Interviewer: The target is a DUF6036 domain-containing protein, with this sequence: MELTSFETITRALNDSQVRYLVVGGLAVVAHGYVRFTADVDLVLALAPENIVKAFEALEPLGYHPTVPVTAEQFANPETRRLWIEEKGMTVLNLYSDRFRGTSVDLFVNIPFNFEDEYDRALSGELVPGLTVRFVSLETLITMKERVGRPQDLLDVEHLRMILAEREKQ

The starting minibinder is: GEAKRKEIIRLLFHFALAENEDELDKYFAQLVKLLTADDGDGFEGFYERLLKNIEVFKPEKRAYLRRKAQ

In silico complex, binder last:
């Protein structure tokens, strides 16, 4: 993944006033564990208007679902519930021919209280004026522990070292 | 604090995603300068952890970090 891809995606989302939090590998980097990551992982506020704004912001960048899903279907809570229960879906993957090295994953459900997390998110700037919100360190650890894949547990080990260093201050 | 933390995060992303040596030199030098200042920005021990976890990087970045670790 190239930084210009991440900048372009977040600028488009911010210009459309989409409410979102960056999670996953990019949040790991933001908290100080530098490692390679290939995807932009997002948790959106799931209000239907916000979801539609997100899809509309990403469409000009060439981002489309890798499965036949519309923004309206994603915005429908009952449709998301069926995807979770019947297909075990955790993310909707978006792909772009213009940004082939950078896919976007949209979480189909919010694994925390969105407004509380949004208020306590780690704020960073990718370039001057481009503010991006990252999920808090504690929530990131909880999310990765729940997923529990080998890479997630490796991330947790490093993130807990960072948490311990912060608590000594 | 807050301004310094935002700058560290910006530099972390530039360093994490940089693939050529000129970019690595630029952003690593800036990171080291900010992270050697003694304040509580939540990034204490970053350099030590980076060196301990050198194997997570692509070969080019590993070679770079080995040269800087002397």
């Amino acid at each position: 993944m190239e930084l210009t891809s991440f900048e372009t995606i977040t600028r488009a989302l911010n210009d459309s006033q989409v409410r979102y939090l960056v999670v996953g590998g990019l949040a790991v980097v933001a908290h100080g564990y530098v490692r390679f990551t290939a995807d932009v992982d997002l948790v959106l506020a799931l209000a239907p208007e916000n979801i539609v704004k997100a899809f509309e912001a990403l469409e000009p960048l060439g981002y489309h679902p890798t499965v036949p899903v519309t923004a309206e279907q994603f915005a429908n809570p009952e449709t998301r519930r069926l995807w979770i229960e019947e297909k075990g879906m955790t993310v909707l993957n978006l792909y772009s021919d213009r940004f082939r090295g950078t896919s976007v994953d949209l979480f189909v459900n919010i694994p925390f209280n969105f407004e509380d997390e949004y208020d306590r998110a780690l704020s960073g700037e990718l370039v001057p004026g481009l503010t991006v919100r990252f999920v808090s360190l504690e929530t990131l650890i909880t999310m990765k522990e729940r997923v529990g894949r080998p890479q997630d547990l490796l991330d947790v080990e490093h993130l807990r070292m960072i948490l311990a260093e912060r608590e000594k201050q | 604090g807050e301004a310094k933390r935002k700058e560290i995060i910006r530099l972390l992303f530039h360093f994490a995603l940089a693939e050529n040596e000129d970019e690595l030199d630029k952003y690593f030098a800036q990171l080291v300068k900010l992270l050697t200042a003694d304040d509580g920005d939540g990034f204490e021990g970053f350099y030590e952890r980076l060196l301990k976890n050198i194997e997570v990087f692509k070969p080019e970045k590993r070679a770079y970090l080995r040269r800087k670790a002397q």

Every structure and outcome here is a computational prediction, not a measurement.

How would you characterise the impact of the binder swap A16F on the bound state?

Designer: It is predicted to be greatly destabilised. A16, in helix 1, only grazes the target's V29 and V34, and with phenylalanine the binder has no reliable placement. The gap is probably too small for a ring.

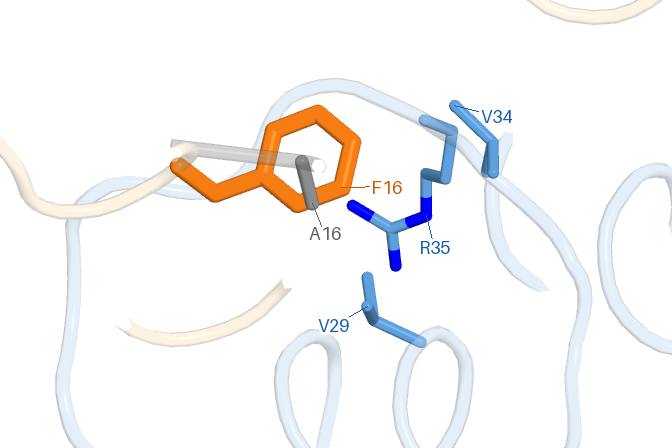
A16F, with the old side chain gray, the new one orange, and target residues V29, V34 and R35 blue. The close-ups each come from a single predicted structure, whose polar contacts are dashed; the description keeps to bonds found in a majority of the models.

Interviewer: Give a verdict on I9K: tighter, looser, or the same binding?

Designer: Much looser, as modelled. I9, in helix 1, rests against the target's A30, L122 and G124, while the lysine variant finds no convincing fit. Burying a charge on that nonpolar patch is probably costly.

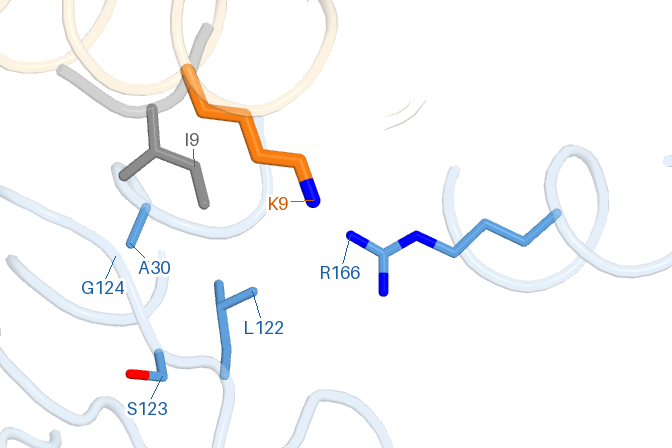
I9K beside target residues A30, L122 and G124.

Interviewer: Predict the consequence of R49Y for target engagement.

Designer: Probably far weaker engagement. R49, in helix 3, lies against the target's M161 and I162, and tyrosine leaves the docking uncertain. A rigid, neutral ring may be a poor substitute for a flexible, positive chain.

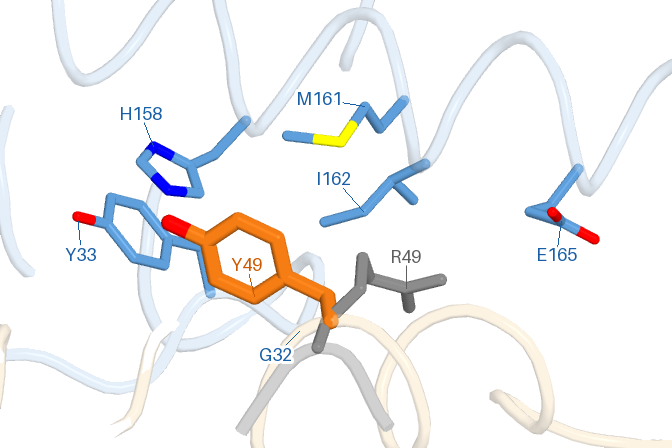
R49Y laid onto the earlier pose, near target residues M161, I162 and E165.

Interviewer: Would you expect E44Y to loosen the binder's hold?

Designer: Yes, the predicted hold loosens. E44, in helix 3, touches the target's Q169, but with tyrosine no clear binding arrangement emerges. The extra bulk may be hard to accommodate.

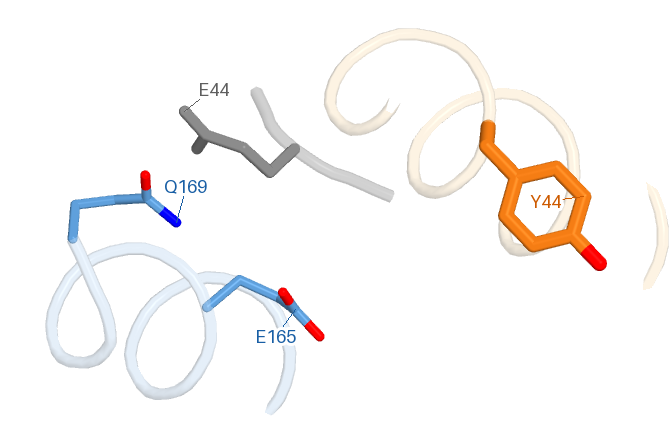
E44Y laid onto the earlier pose, near target residues E165 and Q169.

Interviewer: What's L17F likely to do to binding?

Designer: It is predicted to enhance it greatly. Leucine, in helix 1, contacts the target's M1 and L3. Phenylalanine keeps both and reaches L26, probably filling that hydrophobic patch better. Elsewhere, binder N53 shifts its hydrogen bond from target H158 to Y33, and binder K58 leaves target F36. This becomes the best design so far, and L17F carries forward.

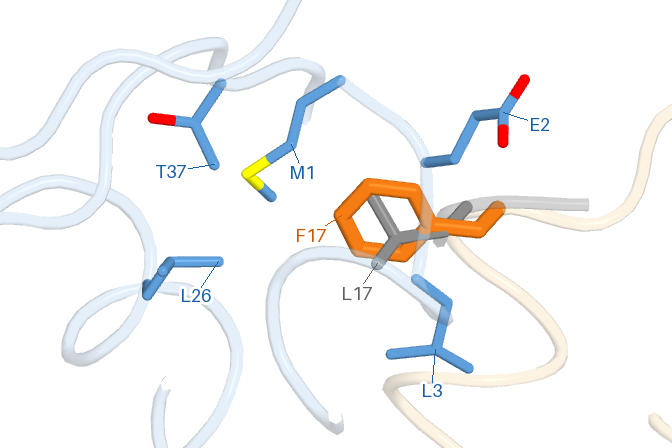
L17F among target residues M1, L3, L26 and T37.

Interviewer: How does E44A affect the bound state of that design?

Designer: It is essentially unaltered in the prediction. Glutamate and alanine both just brush the target's E165 and Q169, so this side chain seems to contribute little. Binder V56 loses contact with target R35, and the swap isn't kept.

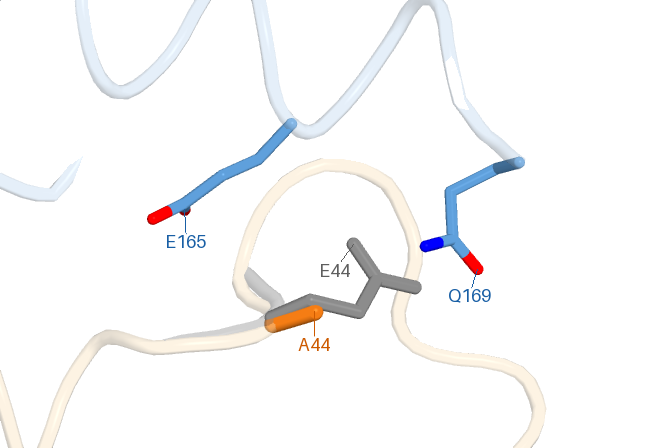
E44A beside target residues E165 and Q169.

Interviewer: Tighter, looser, or the same with I54V?

Designer: About the same, as computed. Neither residue at this helix 3 position steadily touches the target. Binder F15, N53 and V56 lose their packing against target V34, Y33 and R35 respectively, apparently at little cost. I54 stays.

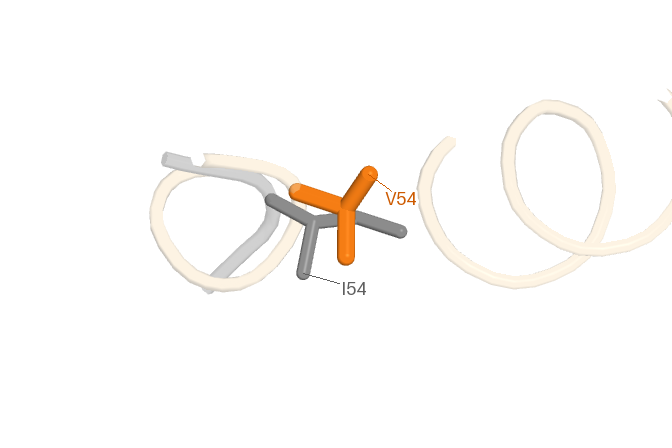
I54V, with no target residue close enough to draw.

Interviewer: What do you predict for engagement with L50I?

Designer: Probably weaker engagement. L50, in helix 3, skims the target's V34, and isoleucine sits more fully against it, so the contacts don't explain the result. Isoleucine's branching near the backbone may suit the helix less well.

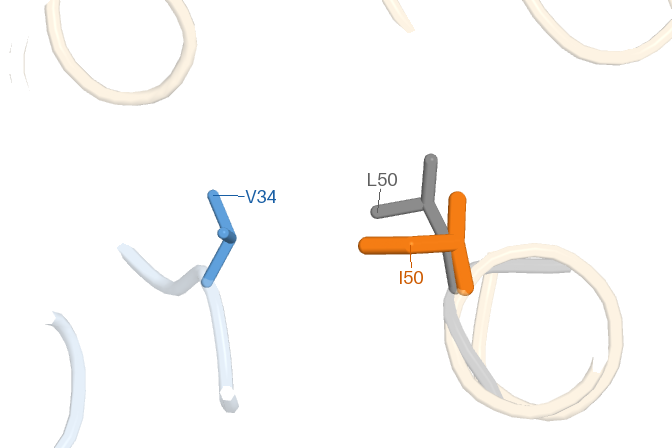
L50I next to target residue V34.

Interviewer: Would you expect F13H to loosen the hold?

Designer: Yes, I'd expect it to loosen sharply. F13, in helix 1, nestles among the target's L3, F6, L26, V29, A30, L126 and F134. With histidine, the binder cannot be placed with confidence. That greasy pocket probably favors the larger, nonpolar ring.

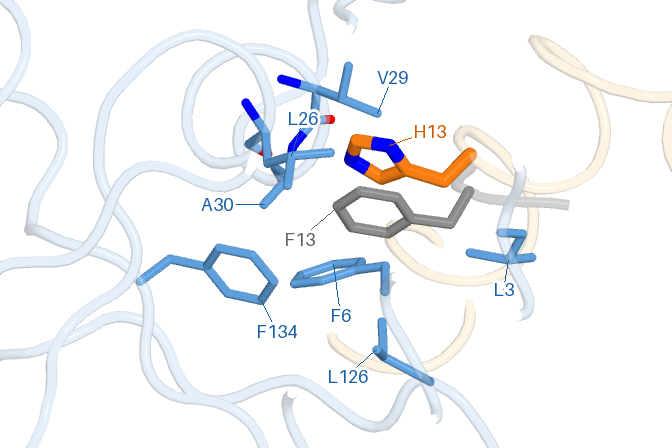
F13H laid onto the earlier pose, among target residues including F6, L26, L126 and F134.

Interviewer: What's R49E likely to do?

Designer: Diminish predicted binding severely. In the best design so far, R49 contacts the target's M161 and I162 and forms a salt bridge with its E165. Glutamate gives no dependable complex, plausibly because it shortens the reach and turns attraction into repulsion.

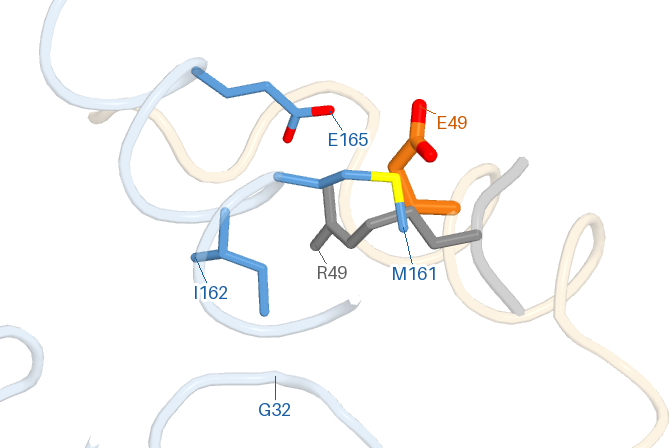
R49E laid onto the earlier pose, near target residues M161, I162 and E165.

Interviewer: How would you characterise the impact of R5E?

Designer: The modelled bound state is strongly destabilised. R5, in helix 1, leans on the target's L122, whereas glutamate makes no lasting contact. Binder F43 also comes away from target H31 and G32. Arginine's long chain probably provides the reach to cover that leucine.

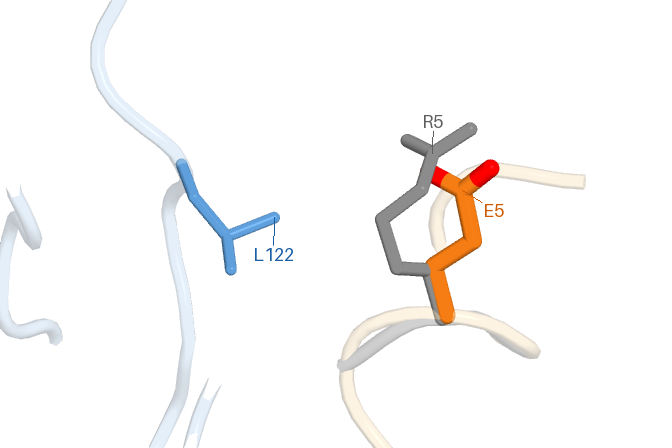
R5E beside target residue L122.

Interviewer: Your verdict on R49Q?

Designer: Far looser, by prediction. Arginine's packing with target M161 and I162 and its bridge to E165 give way to an unresolved placement. Glutamine is neutral, which suggests that avoiding repulsion isn't enough here.

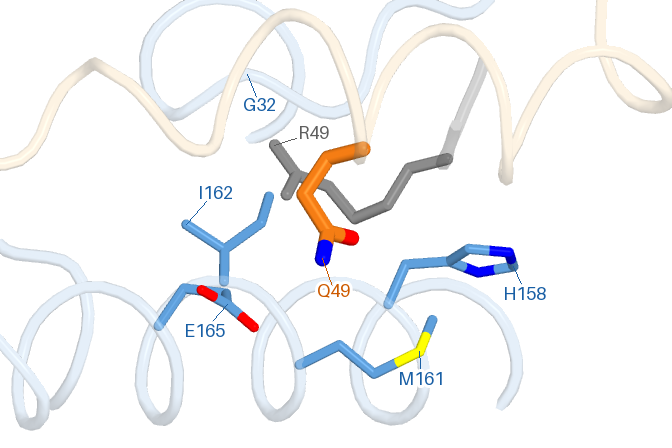
R49Q near target residues H158, M161, I162 and E165.

Interviewer: Predict the consequence of L12E.

Designer: Probably much weaker engagement. L12, in helix 1, lightly touches the target's V29, A30, G32 and V34. Glutamate and binder L50 both settle against V34, but binder F15 loses that residue, and binder F43 loses target H31 and G32. A charge seems unwelcome on this largely nonpolar stretch.

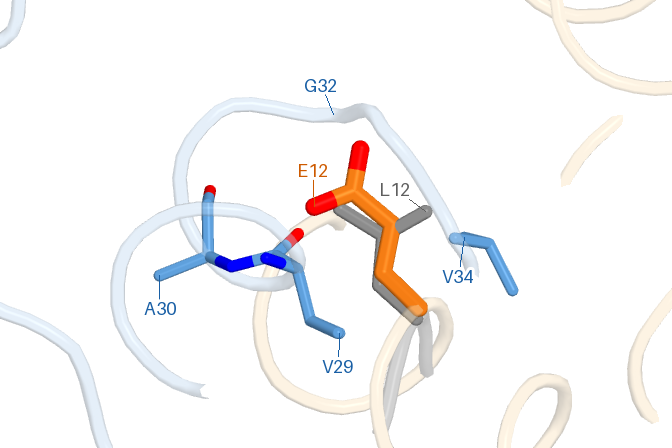
L12E facing target residues V29, A30, G32 and V34.

Interviewer: Would R49N loosen the hold?

Designer: Yes, the computed hold loosens. Asparagine only skirts the target's H158, M161 and I162, giving up arginine's closer packing and the bridge to E165, while binder L50 gains target V34. Lost reach and charge probably matter again, though it is unclear why this costs less than glutamine.

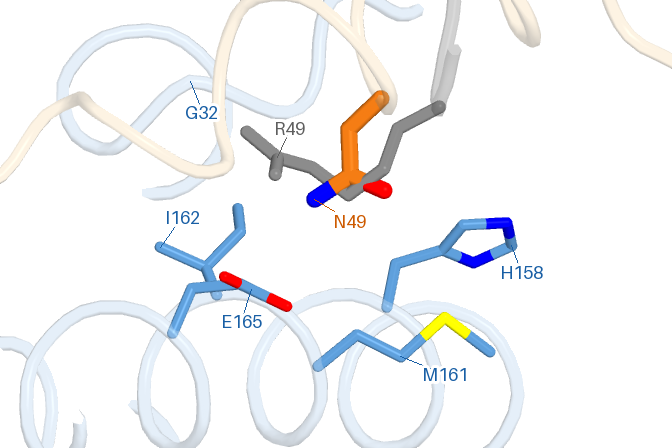
R49N near target residues H158, M161, I162 and E165.

Interviewer: What's R5H likely to do to binding?

Designer: It is expected to diminish it greatly. Histidine scarcely reaches the target's L122, where arginine rests, and binder F43 again loses target H31 and G32. As with glutamate, a shorter side chain without a firm positive charge seems inadequate.

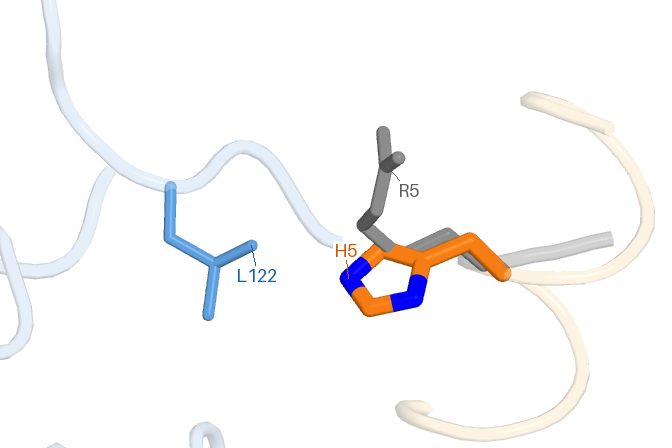
R5H beside target residue L122.

Interviewer: How does L50Y affect the bound state?

Designer: It is predicted to be destabilised. Where leucine grazes the target's V34, tyrosine grazes G32 and Y33 too, without fitting snugly. Binder E19 also ends up near target E2, pairing like charges. Either the poor fit or that repulsion could contribute.

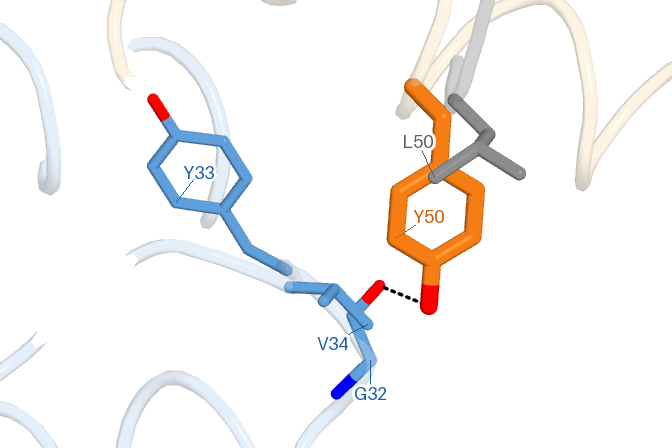
L50Y alongside target residues G32, Y33 and V34.

Interviewer: Tighter, looser, or the same for K6R?

Designer: About the same, as modelled. Lysine, in helix 1, contacts the target's S123 and E125. Arginine hydrogen-bonds to S123 and adds a salt bridge to its E125 contact. However, binder N53 loses its hydrogen bond and packing with target Y33, perhaps cancelling the gain. K6 stays.

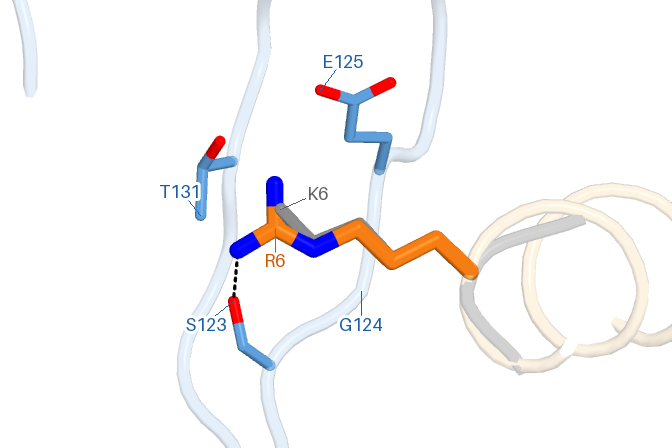
K6R beside target residues S123, G124 and E125.

Interviewer: What do you predict for engagement with L12H?

Designer: Probably weaker engagement. In place of leucine's light touches, histidine presses against the target's V29, G32 and V34 and hydrogen-bonds to the backbone of V29 and A30. Binder A16 gains target V29 and binder K52 forms a salt bridge with target E157, while binder F43 loses target H31 and G32. Burying a polar group may cost more than the new contacts repay.

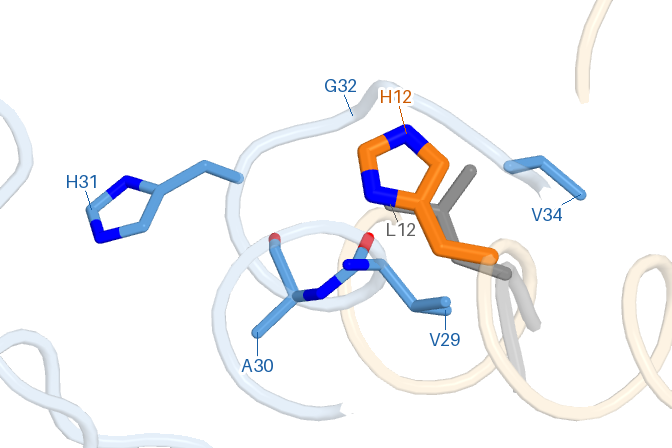
L12H facing target residues V29, A30, G32 and V34.

Interviewer: Would you expect E60I to loosen the hold?

Designer: No, the predicted hold becomes far tighter. E60, in helix 3, has no steady partner on the target, whereas isoleucine meets the target's F36, probably giving that ring a welcome hydrophobic neighbor. Binder F17 gains target T37, and binder G42 makes a backbone hydrogen bond to target Q169.

The gain comes even though binder E19 approaches target E2, binder K6 leaves target E125, and binder F43 leaves target H31 and G32. That F43 loss alone is therefore unlikely to explain the setbacks in earlier rounds. E60I is kept.

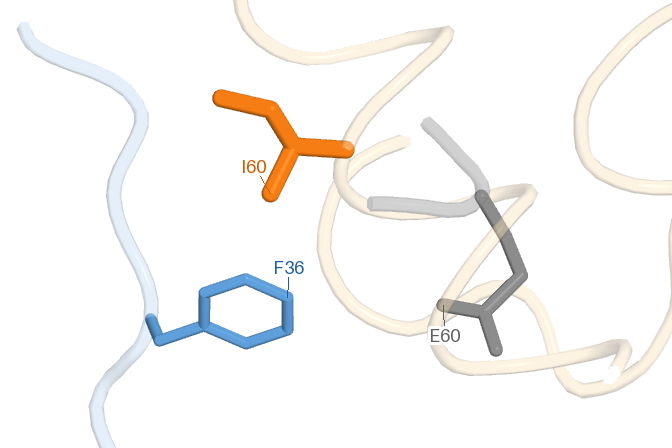
E60I beside target residue F36, with the old binder laid onto the new pose.

Interviewer: Which design comes out best overall?

Designer: The one carrying L17F and E60I, with a confidently modelled interface and far better predicted binding than the start: GEAKRKEIIRLLFHFAFAENEDELDKYFAQLVKLLTADDGDGFEGFYERLLKNIEVFKPIKRAYLRRKAQ

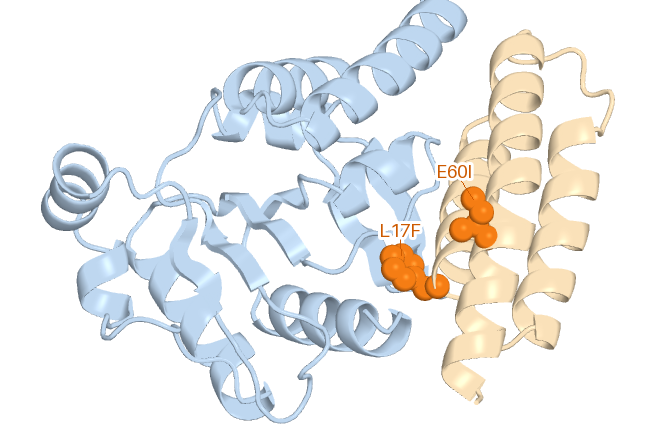
The final complex, with the target pale blue, the binder pale orange, and the L17F and E60I side chains as orange spheres.

Interviewer: So what does this target want from a binder?

Designer: The predictions favor well-fitted hydrophobic side chains. On binder helix 1, that means F13 in the pocket around target F6, L26 and F134, phenylalanine at 17 against target M1, L3 and L26, and I9 against target L122. On helix 3, they favor isoleucine at 60, which joins binder F57, K61 and Y64 around target F36. They also favor long arginines at binder positions 5 and 49, reaching target L122 and M161 respectively.

Within the binder, they disfavor polar or charged replacements at 9, 12 and 13, bulky rings at 16 and 44, and isoleucine or tyrosine in place of L50. E44A, I54V and K6R make little predicted difference, and extra contacts alone are no sign of a better design.